Reworking a Nanobody Interface Residue by Residue

The target is a membrane protein from Bacteroidota, and the sequence shown may be one domain of it. The binder is a nanobody, a single antibody domain that meets its target mainly through three loops, CDR1, CDR2 and CDR3. Both chains are numbered sequentially from their first residue, so the binder's numbers do not follow an antibody scheme.

Target sequence: MKTQDPIKTIMTAQVYTVQEDGDLHEVIHMFKKHKIRHVPVLKGKQLVGMISRTDINRLSFGALFENQQGTDETVLEMLSINEVMTSKIKVAQATQSIHEVAHIFTTEKFHTLPVVEDGNLVGIVSTTDVILYFLGKP

Starting binder sequence: DVQLVESGGGLVQPGGSLRLSCAASESSISGYAIAWYRQGPGEQRELVAVINSKGKTIYADSVKGRFTISRDNAKNMVYLLMSNLRPEDTAVYYCNRLLHGPWGQGTQVTVSS

Predicted starting complex, target first:
Amino acid sequence: MKTQDPIKTIMTAQVYTVQEDGDLHEVIHMFKKHKIRHVPVLKGKQLVGMISRTDINRLSFGALFENQQGTDETVLEMLSINEVMTSKIKVAQATQSIHEVAHIFTTEKFHTLPVVEDGNLVGIVSTTDVILYFLGKP
Amino acid sequence: DVQLVESGGGLVQPGGSLRLSCAASESSISGYAIAWYRQGPGEQRELVAVINSKGKTIYADSVKGRFTISRDNAKNMVYLLMSNLRPEDTAVYYCNRLLHGPWGQGTQVTVSS
């Protein structure tokens, strides 16, 4: 019965974001400063993508360079947020039930969803948020 | 989304040159970083060269100075010019949007005397 509550009742409403024309160093700074793993990417107010710590790690893994010179910093300076981000993103509607969103997490590889309402980003929800809800925590 | 098809591979002697093409058919490549990868026999696919949306390039150390990646946004094409080819450059070459997208069939490059 309670699993029909809207996902917006458990989401994080204070969302840190970046603009698509921004610098990848800004994203890395946000990951460190706010201890987050995913950042929604906006064009103005429009949600256009998502970028993760894993995406950045794949760039800084050293796959482009066999030596120590010109590695992660050169790649980070060359590439923009919109060139690295996932632009085909799945979102949750703010009015979707917690049960519906939990089901999505059980069938997909990702653990975080941006939440939209009337086309605007209004939050972010994670598997942790859903687990805490089922454990009866506020 | 962006579908890319590789072509231009073939058999070439050591020291020779070859130009690979990467054609997008459905969507513009403007705004995307495009990469060439290769996979040799029994090896994992490795990144060879990247060109960003503004034309800046990065190369794997193994091909730096010998390979040139370029793009022609008006023709919706990306190229890989390979010079001074060596037997270890033998591989199937793939082009794709950096970090994303499904793999195409690739184009075989064989460097052999």

No one has made or tested any binder described here; the structures and the effects on binding are all computed.

The site on the target combines helices and loops. Leu59, Phe61, Leu64, Phe65, Val75, Met78, Leu79 and Val84 offer nonpolar surface. Around them lie charged residues, notably Arg58, Asp72 and Glu83, and stretches of backbone that can hydrogen bond. In the starting model, the binder's CDR2 lies along Met78 and its neighbors. Asn52 packs on Met78 and its side chain hydrogen bonds to that residue's backbone, Ser53 hydrogen bonds to Glu83, and Ile58 packs among nonpolar residues. CDR3 contributes Leu98, Leu99 and His100, and CDR1 places Ala33 against Glu83. This starting design is the first baseline.

The first candidate combines A33Y in CDR1 with N52K and I58L in CDR2. Our model estimates that the three edits together greatly diminish binding. In the baseline, Ala33 packs on the target's Glu83, Asn52 holds Met78 by packing and a hydrogen bond, and Ile58 packs on Leu64, Phe65, Val75 and Met78. The candidate has no reliable predicted placement, so its new contacts cannot be read. The larger side chains at 33 and 52 may crowd the interface, but the edits are not separated. The baseline stays.

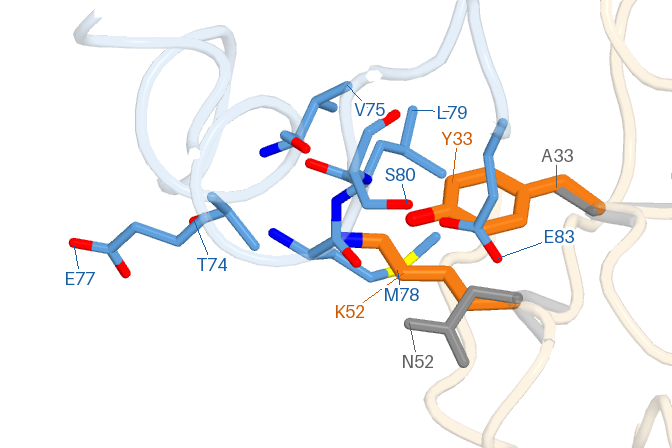
Close-up of A33Y and N52K laid onto the baseline pose, with the old side chains gray, the new ones orange, and target residues including Met78 and Glu83 blue. These views use one predicted model apiece and draw its polar contacts as dashes; only those that persist from model to model count as bonds in the text.

The next candidate makes one edit in CDR2, I58R. Following I58R, the modelled binder–target complex shows improved binding. Ile58 packs on the target's Leu64, Phe65, Val75 and Met78; Arg58 packs instead on Phe61, Thr74 and Met78, and its side chain hydrogen bonds to the backbone of Thr74. The whole pose shifts: Ala60 now packs on Phe61 and His100 on Val84, while Leu47 loses Leu64 and Asp61 loses Glu66. A likely reason is that arginine's long side chain can pack and hydrogen bond at once. I58R enters the baseline.

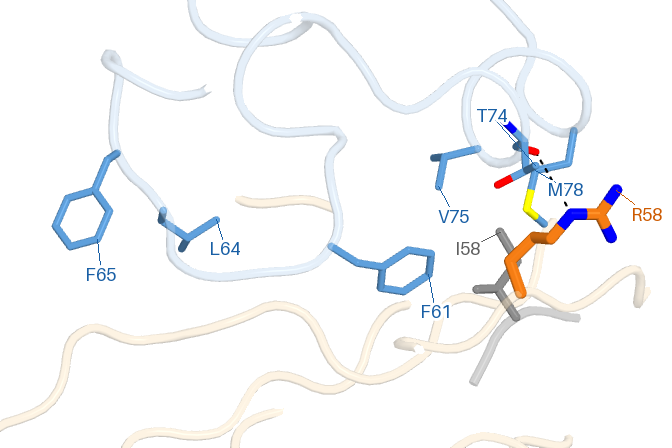
Close-up of I58R, with target residues Phe61, Leu64, Phe65, Thr74, Val75 and Met78.

Beside it in CDR2, the candidate Y59F removes only a hydroxyl group. The predicted outcome of Y59F leaves the complex with the target essentially unchanged. Tyr59 lies at the margin of the interface, in slight contact with the target's Phe61, and Phe59 does the same. The hydroxyl probably has no important role here. The baseline stays.

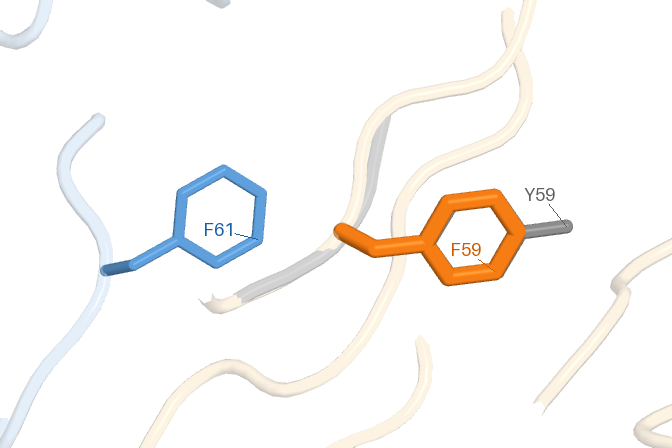
Close-up of Y59F beside the target's Phe61.

The same position is then given a positive charge, Y59K. Our model estimates that Y59K leaves binding about the same. Lys59 still only grazes the target's Phe61. Its neighbor, the binder's Arg58, gains a salt bridge with Asp72 but gives up its hydrogen bond to the backbone of Thr74 and its packing on Met78. These gains and losses may offset each other. The baseline keeps Tyr59.

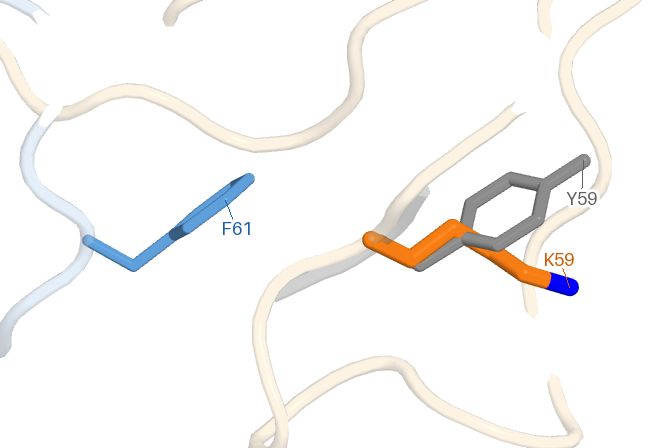
Close-up of Y59K beside the target's Phe61.

In CDR3, the candidate L99S replaces a large nonpolar side chain with a small polar one. Following L99S, the predicted complex shows improved binding. Leu99 packs on the target's Arg58, and so does Ser99. Elsewhere, Leu47 gains packing on Leu59, and Leu98 exchanges Leu79 for Val84, while the binder's Arg58 loses its hydrogen bond to the backbone of Thr74. A smaller side chain may suit this spot by letting the neighboring residues settle closer. L99S joins the baseline.

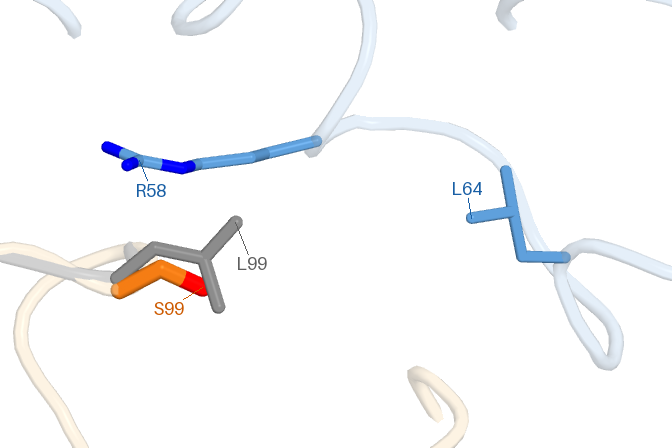
Close-up of L99S, with target residues Arg58 and Leu64.

Three edits come together in the next candidate: N52Y and Y59G in CDR2, and L98S in CDR3. The predicted outcome of this combination strongly destabilizes the complex with the target. Before the edits, Asn52 packs on Met78 and hydrogen bonds to its backbone, Leu98 packs on Leu59 and Val84, and Tyr59 only grazes Phe61. The candidate gives no dependable pose to compare. Serine at 98 offers little nonpolar surface to replace leucine's, which may contribute, though no single edit can be blamed. The baseline stays.

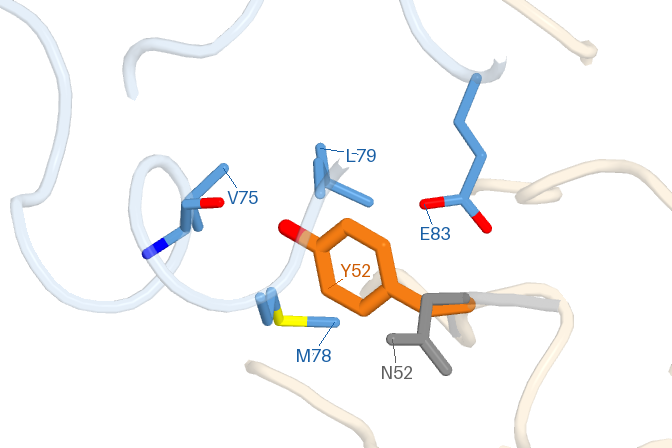
Close-up of N52Y laid onto the baseline pose, with target residues Val75, Met78, Leu79 and Glu83.

In CDR1, the candidate G31P substitutes a rigid residue for a flexible one. Our model estimates that G31P does not appreciably change binding. Gly31 sits at the edge of the site, in only slight contact with the target's Glu83, and Pro31 is no closer. Leu47 loses its packing on Leu59, yet the prediction hardly responds, and the contacts do not show why. The baseline keeps Gly31.

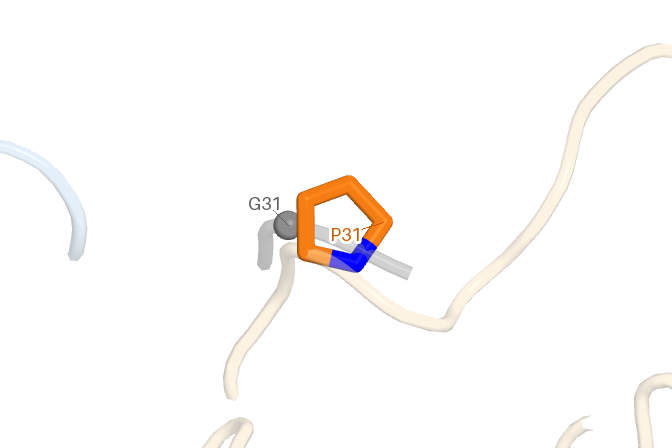
Close-up of G31P, with no target residue near enough to be drawn.

The next candidate, T57N, exchanges one polar CDR2 residue for another. Following T57N, the modelled complex shows essentially unchanged binding. Thr57 makes only marginal contact with the target's Met78, and Asn57 makes no more. Neither side chain seems to engage the target enough to matter. The baseline keeps Thr57.

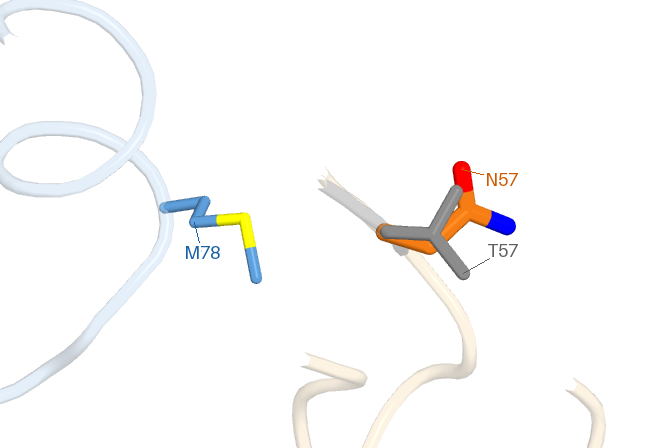
Close-up of T57N beside the target's Met78.

Another candidate joins K56R and Y59R in CDR2 with S99G in CDR3. The predicted outcome of the three edits together stabilizes the complex with the target. Lys56 only skims Met78, whereas Arg56 packs on it. Arg59 stays as peripheral to Phe61 as Tyr59 was, and Gly99 touches the target's Arg58 more lightly than Ser99 did. The clearest new contact is at 56, where arginine's broad end group may cover Met78 better, but the improvement belongs to the set. All three edits enter the baseline.

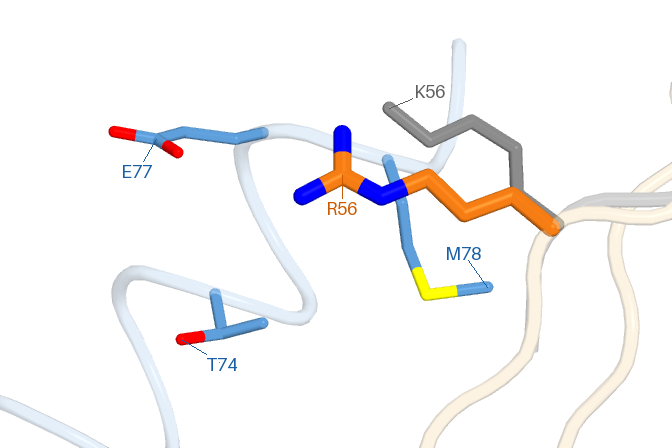
Close-up of K56R, with target residues Thr74, Glu77 and Met78.

The next candidate carries N52Q and R58H in CDR2 with G99N in CDR3. Our model estimates that this combination greatly diminishes binding. In the baseline, Asn52 holds Met78 through packing and a backbone-directed hydrogen bond, Arg58 packs on Phe61, Thr74 and Val75, and Gly99 lies lightly against the target's Arg58. No trustworthy pose shows what replaces these contacts. Histidine is shorter than arginine and may not cover the same surface, but the separate effects remain unknown. The baseline stays.

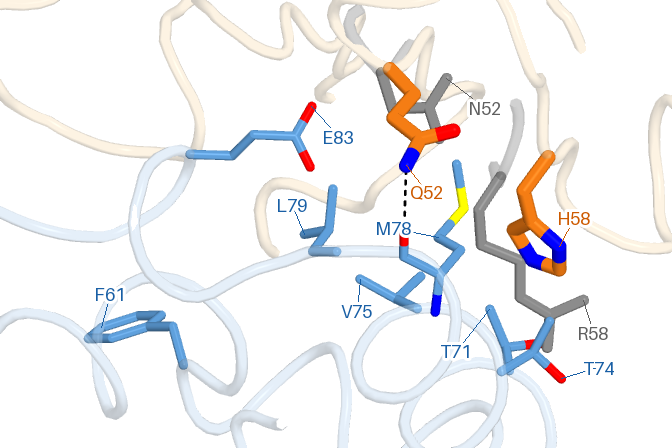
Close-up of N52Q and R58H laid onto the baseline pose, with target residues including Phe61, Thr74, Val75 and Met78.

Near the end of CDR3, the candidate G101P introduces a second proline beside Pro102. Following G101P, the predicted complex shows improved binding. Neither Gly101 nor Pro101 has a steady contact with the target, so any benefit must be indirect. Elsewhere, Tyr37's side chain gains a hydrogen bond to the backbone of the target's Arg58, Gly99's backbone gains one to the same residue, and Val50 packs on Leu79. Proline's rigidity may help hold the loop in a favorable shape. G101P joins the baseline.

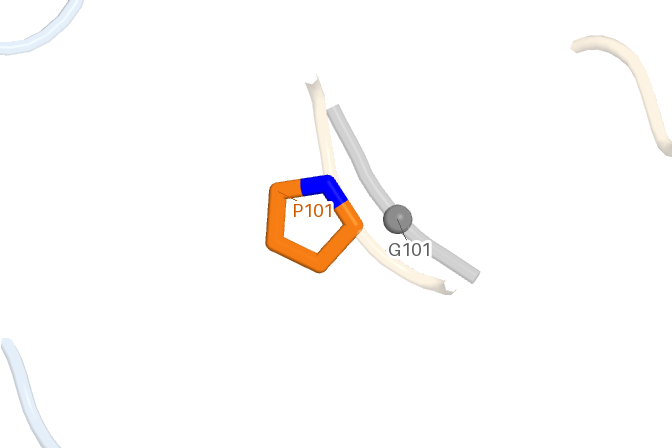
Close-up of G101P, with no target residue near enough to be drawn.

Position 58 is revisited with R58Y. The predicted outcome of R58Y destabilizes the complex with the target. Arg58 packs on Phe61, Asp72, Thr74 and Val75 and forms a salt bridge with Asp72. Tyr58 hydrogen bonds to Asp72 and packs on Thr74, Val75 and Met78, but it loses Phe61. Arg45 now packs on Phe61, while Leu47 leaves Leu59 and Phe61, and Tyr37 loses its hydrogen bond. Uncharged tyrosine cannot replace the salt bridge, a probable part of the cost. The baseline keeps Arg58.

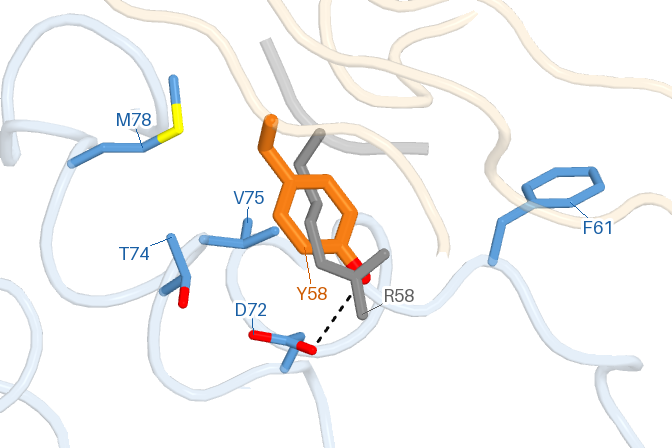
Close-up of R58Y, with target residues Phe61, Asp72, Thr74, Val75 and Met78.

In CDR1, the candidate Y32D replaces a large aromatic residue with a small acidic one. Our model estimates that Y32D leaves binding about the same. Tyr32 has only a faint contact with the target's Glu83, and so does Asp32. Two negative charges might be expected to repel, but the contact is probably too slight for that to count. The baseline keeps Tyr32.

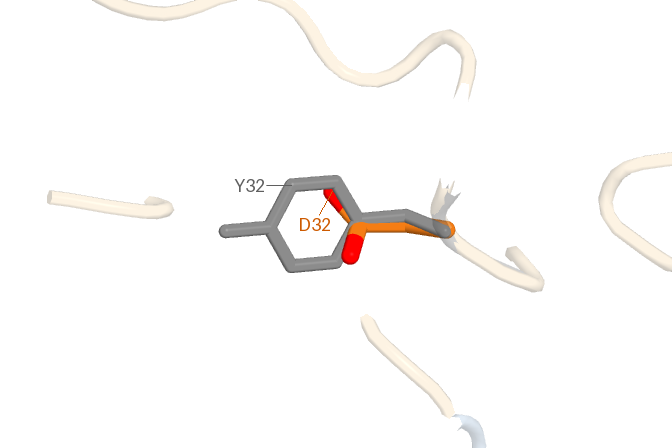
Close-up of Y32D, with no target residue near enough to be drawn.

The candidate T57D places a negative charge in CDR2. Following T57D, the modelled complex shows essentially unchanged binding. Asp57, like Thr57, remains in marginal contact with the target's Met78. The position seems too peripheral for even a charge to have much effect. The baseline keeps Thr57.

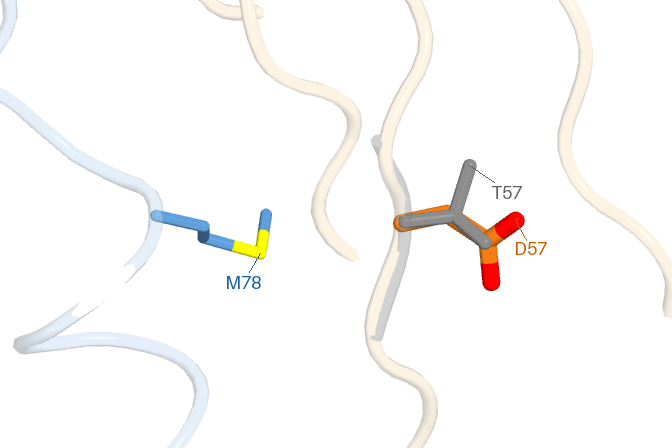
Close-up of T57D beside the target's Met78.

The next candidate combines N52H in CDR2 with R97E and G99R in CDR3. The predicted outcome of these edits strongly destabilizes the complex with the target. In the baseline, Asn52 holds Met78, Arg97's side chain hydrogen bonds to the backbone of Glu83 and Met85, and Gly99's backbone hydrogen bonds to the target's Arg58. The candidate yields no pose firm enough to interpret. Glu97 near Glu83 and Arg99 near Arg58 would bring like charges together, a plausible but unseparated cause. The baseline stays.

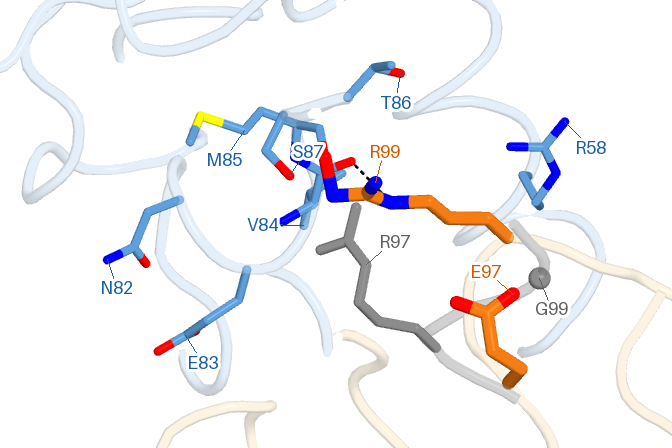
Close-up of R97E and G99R laid onto the baseline pose, with target residues including Arg58, Glu83 and Met85.

Position 97 is next edited alone, as R97H. Our model estimates that R97H diminishes binding. Arg97 hydrogen bonds to the backbone of both Glu83 and Met85; His97 keeps only the bond to Glu83. His100 gains a hydrogen bond to Thr86, but the binder's Arg58 loses its packing on Asp72. The shorter histidine probably cannot span both backbone sites. The baseline keeps Arg97.

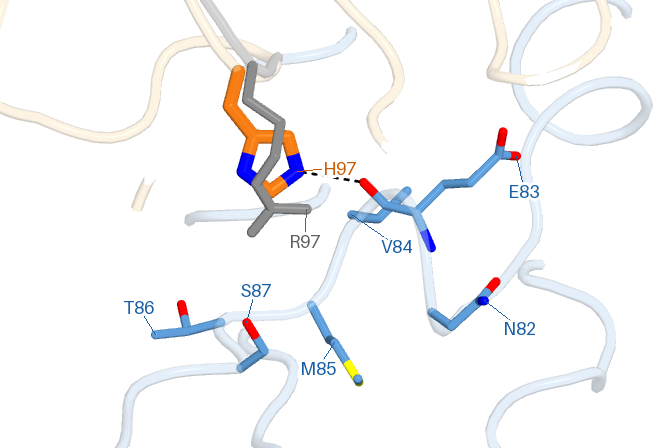
Close-up of R97H, with target residues including Glu83, Val84, Met85 and Thr86.

A further candidate makes three CDR2 edits, V50R, N52L and R58M. Following them, the predicted complex shows severely impaired binding. Val50 packs on Met78 and Leu79, Asn52 packs on Met78 and hydrogen bonds to its backbone, and Arg58 combines packing with its salt bridge to Asp72. The candidate's own contacts cannot be modelled with confidence. Leucine and methionine cannot supply the polar interactions of Asn52 and Arg58, which may explain part of the loss. The baseline stays.

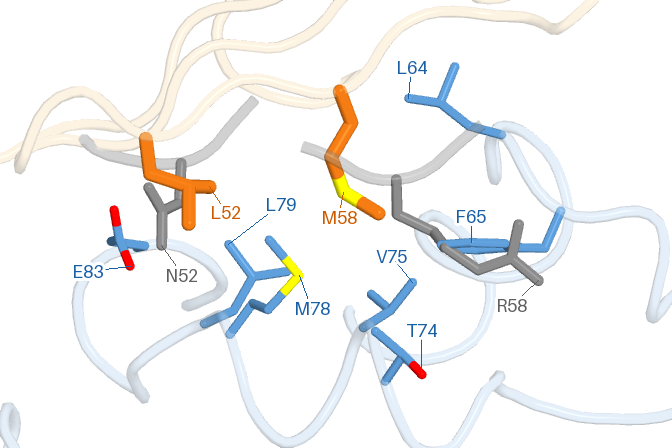
Close-up of N52L and R58M laid onto the baseline pose, with target residues including Val75, Met78 and Glu83.

The overall best design is therefore the baseline carrying I58R, K56R, Y59R, G101P and glycine at position 99, reached through serine. It is predicted to bind far better than the starting design, and its modelled interface is confident.

Final binder sequence: DVQLVESGGGLVQPGGSLRLSCAASESSISGYAIAWYRQGPGEQRELVAVINSKGRTRRADSVKGRFTISRDNAKNMVYLLMSNLRPEDTAVYYCNRLGHPPWGQGTQVTVSS

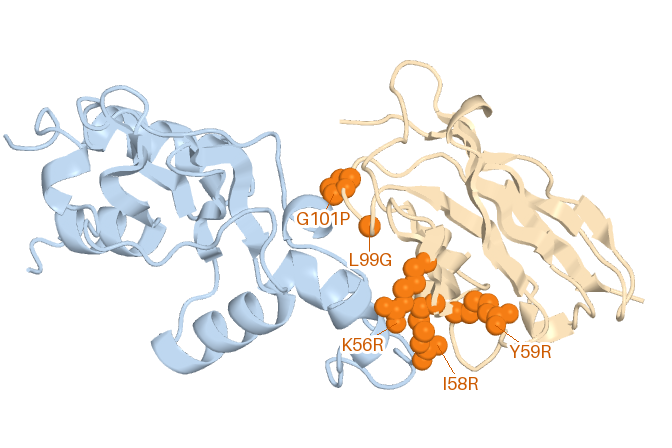
The whole final complex, with the target pale blue, the binder pale orange, and the side chains that differ from the start shown as orange spheres.

What the predictions favor for this target is a binder that covers its nonpolar surface while meeting its charges and exposed backbone with well-placed polar groups. Position 58 is the clearest case: arginine is preferred over both isoleucine and tyrosine in single edits, and in the final model it packs on Phe61, Thr74 and Val75 and pairs with Asp72. Position 97 also favors arginine, whose side chain reaches the backbone of Glu83 and Met85; histidine alone is predicted to weaken binding.

Asn52 is best kept for its hold on Met78. Every candidate that replaces it fares far worse, though always alongside other edits, so its own importance is likely rather than shown. The same caution applies to keeping Leu98 against Leu59 and Val84, Val50 against Met78 and Leu79, and a small residue at 33. At position 99, near the target's Arg58, serine is predicted to improve on leucine, and glycine belongs to a later successful set; large or charged replacements there are a risk. Arg56 gains packing on Met78, but its separate value is untested. Pro101 is favored without touching the target, a reminder that loop shape can matter as much as contact.

Positions 31, 32 and 57 tolerate the single edits tried, as does 59 with phenylalanine or lysine, so they offer little leverage here. The main things to avoid are giving up the polar interactions of Arg58 and Arg97, placing like charges together at close contacts, and changing several central residues at once, which hides the cause of any loss.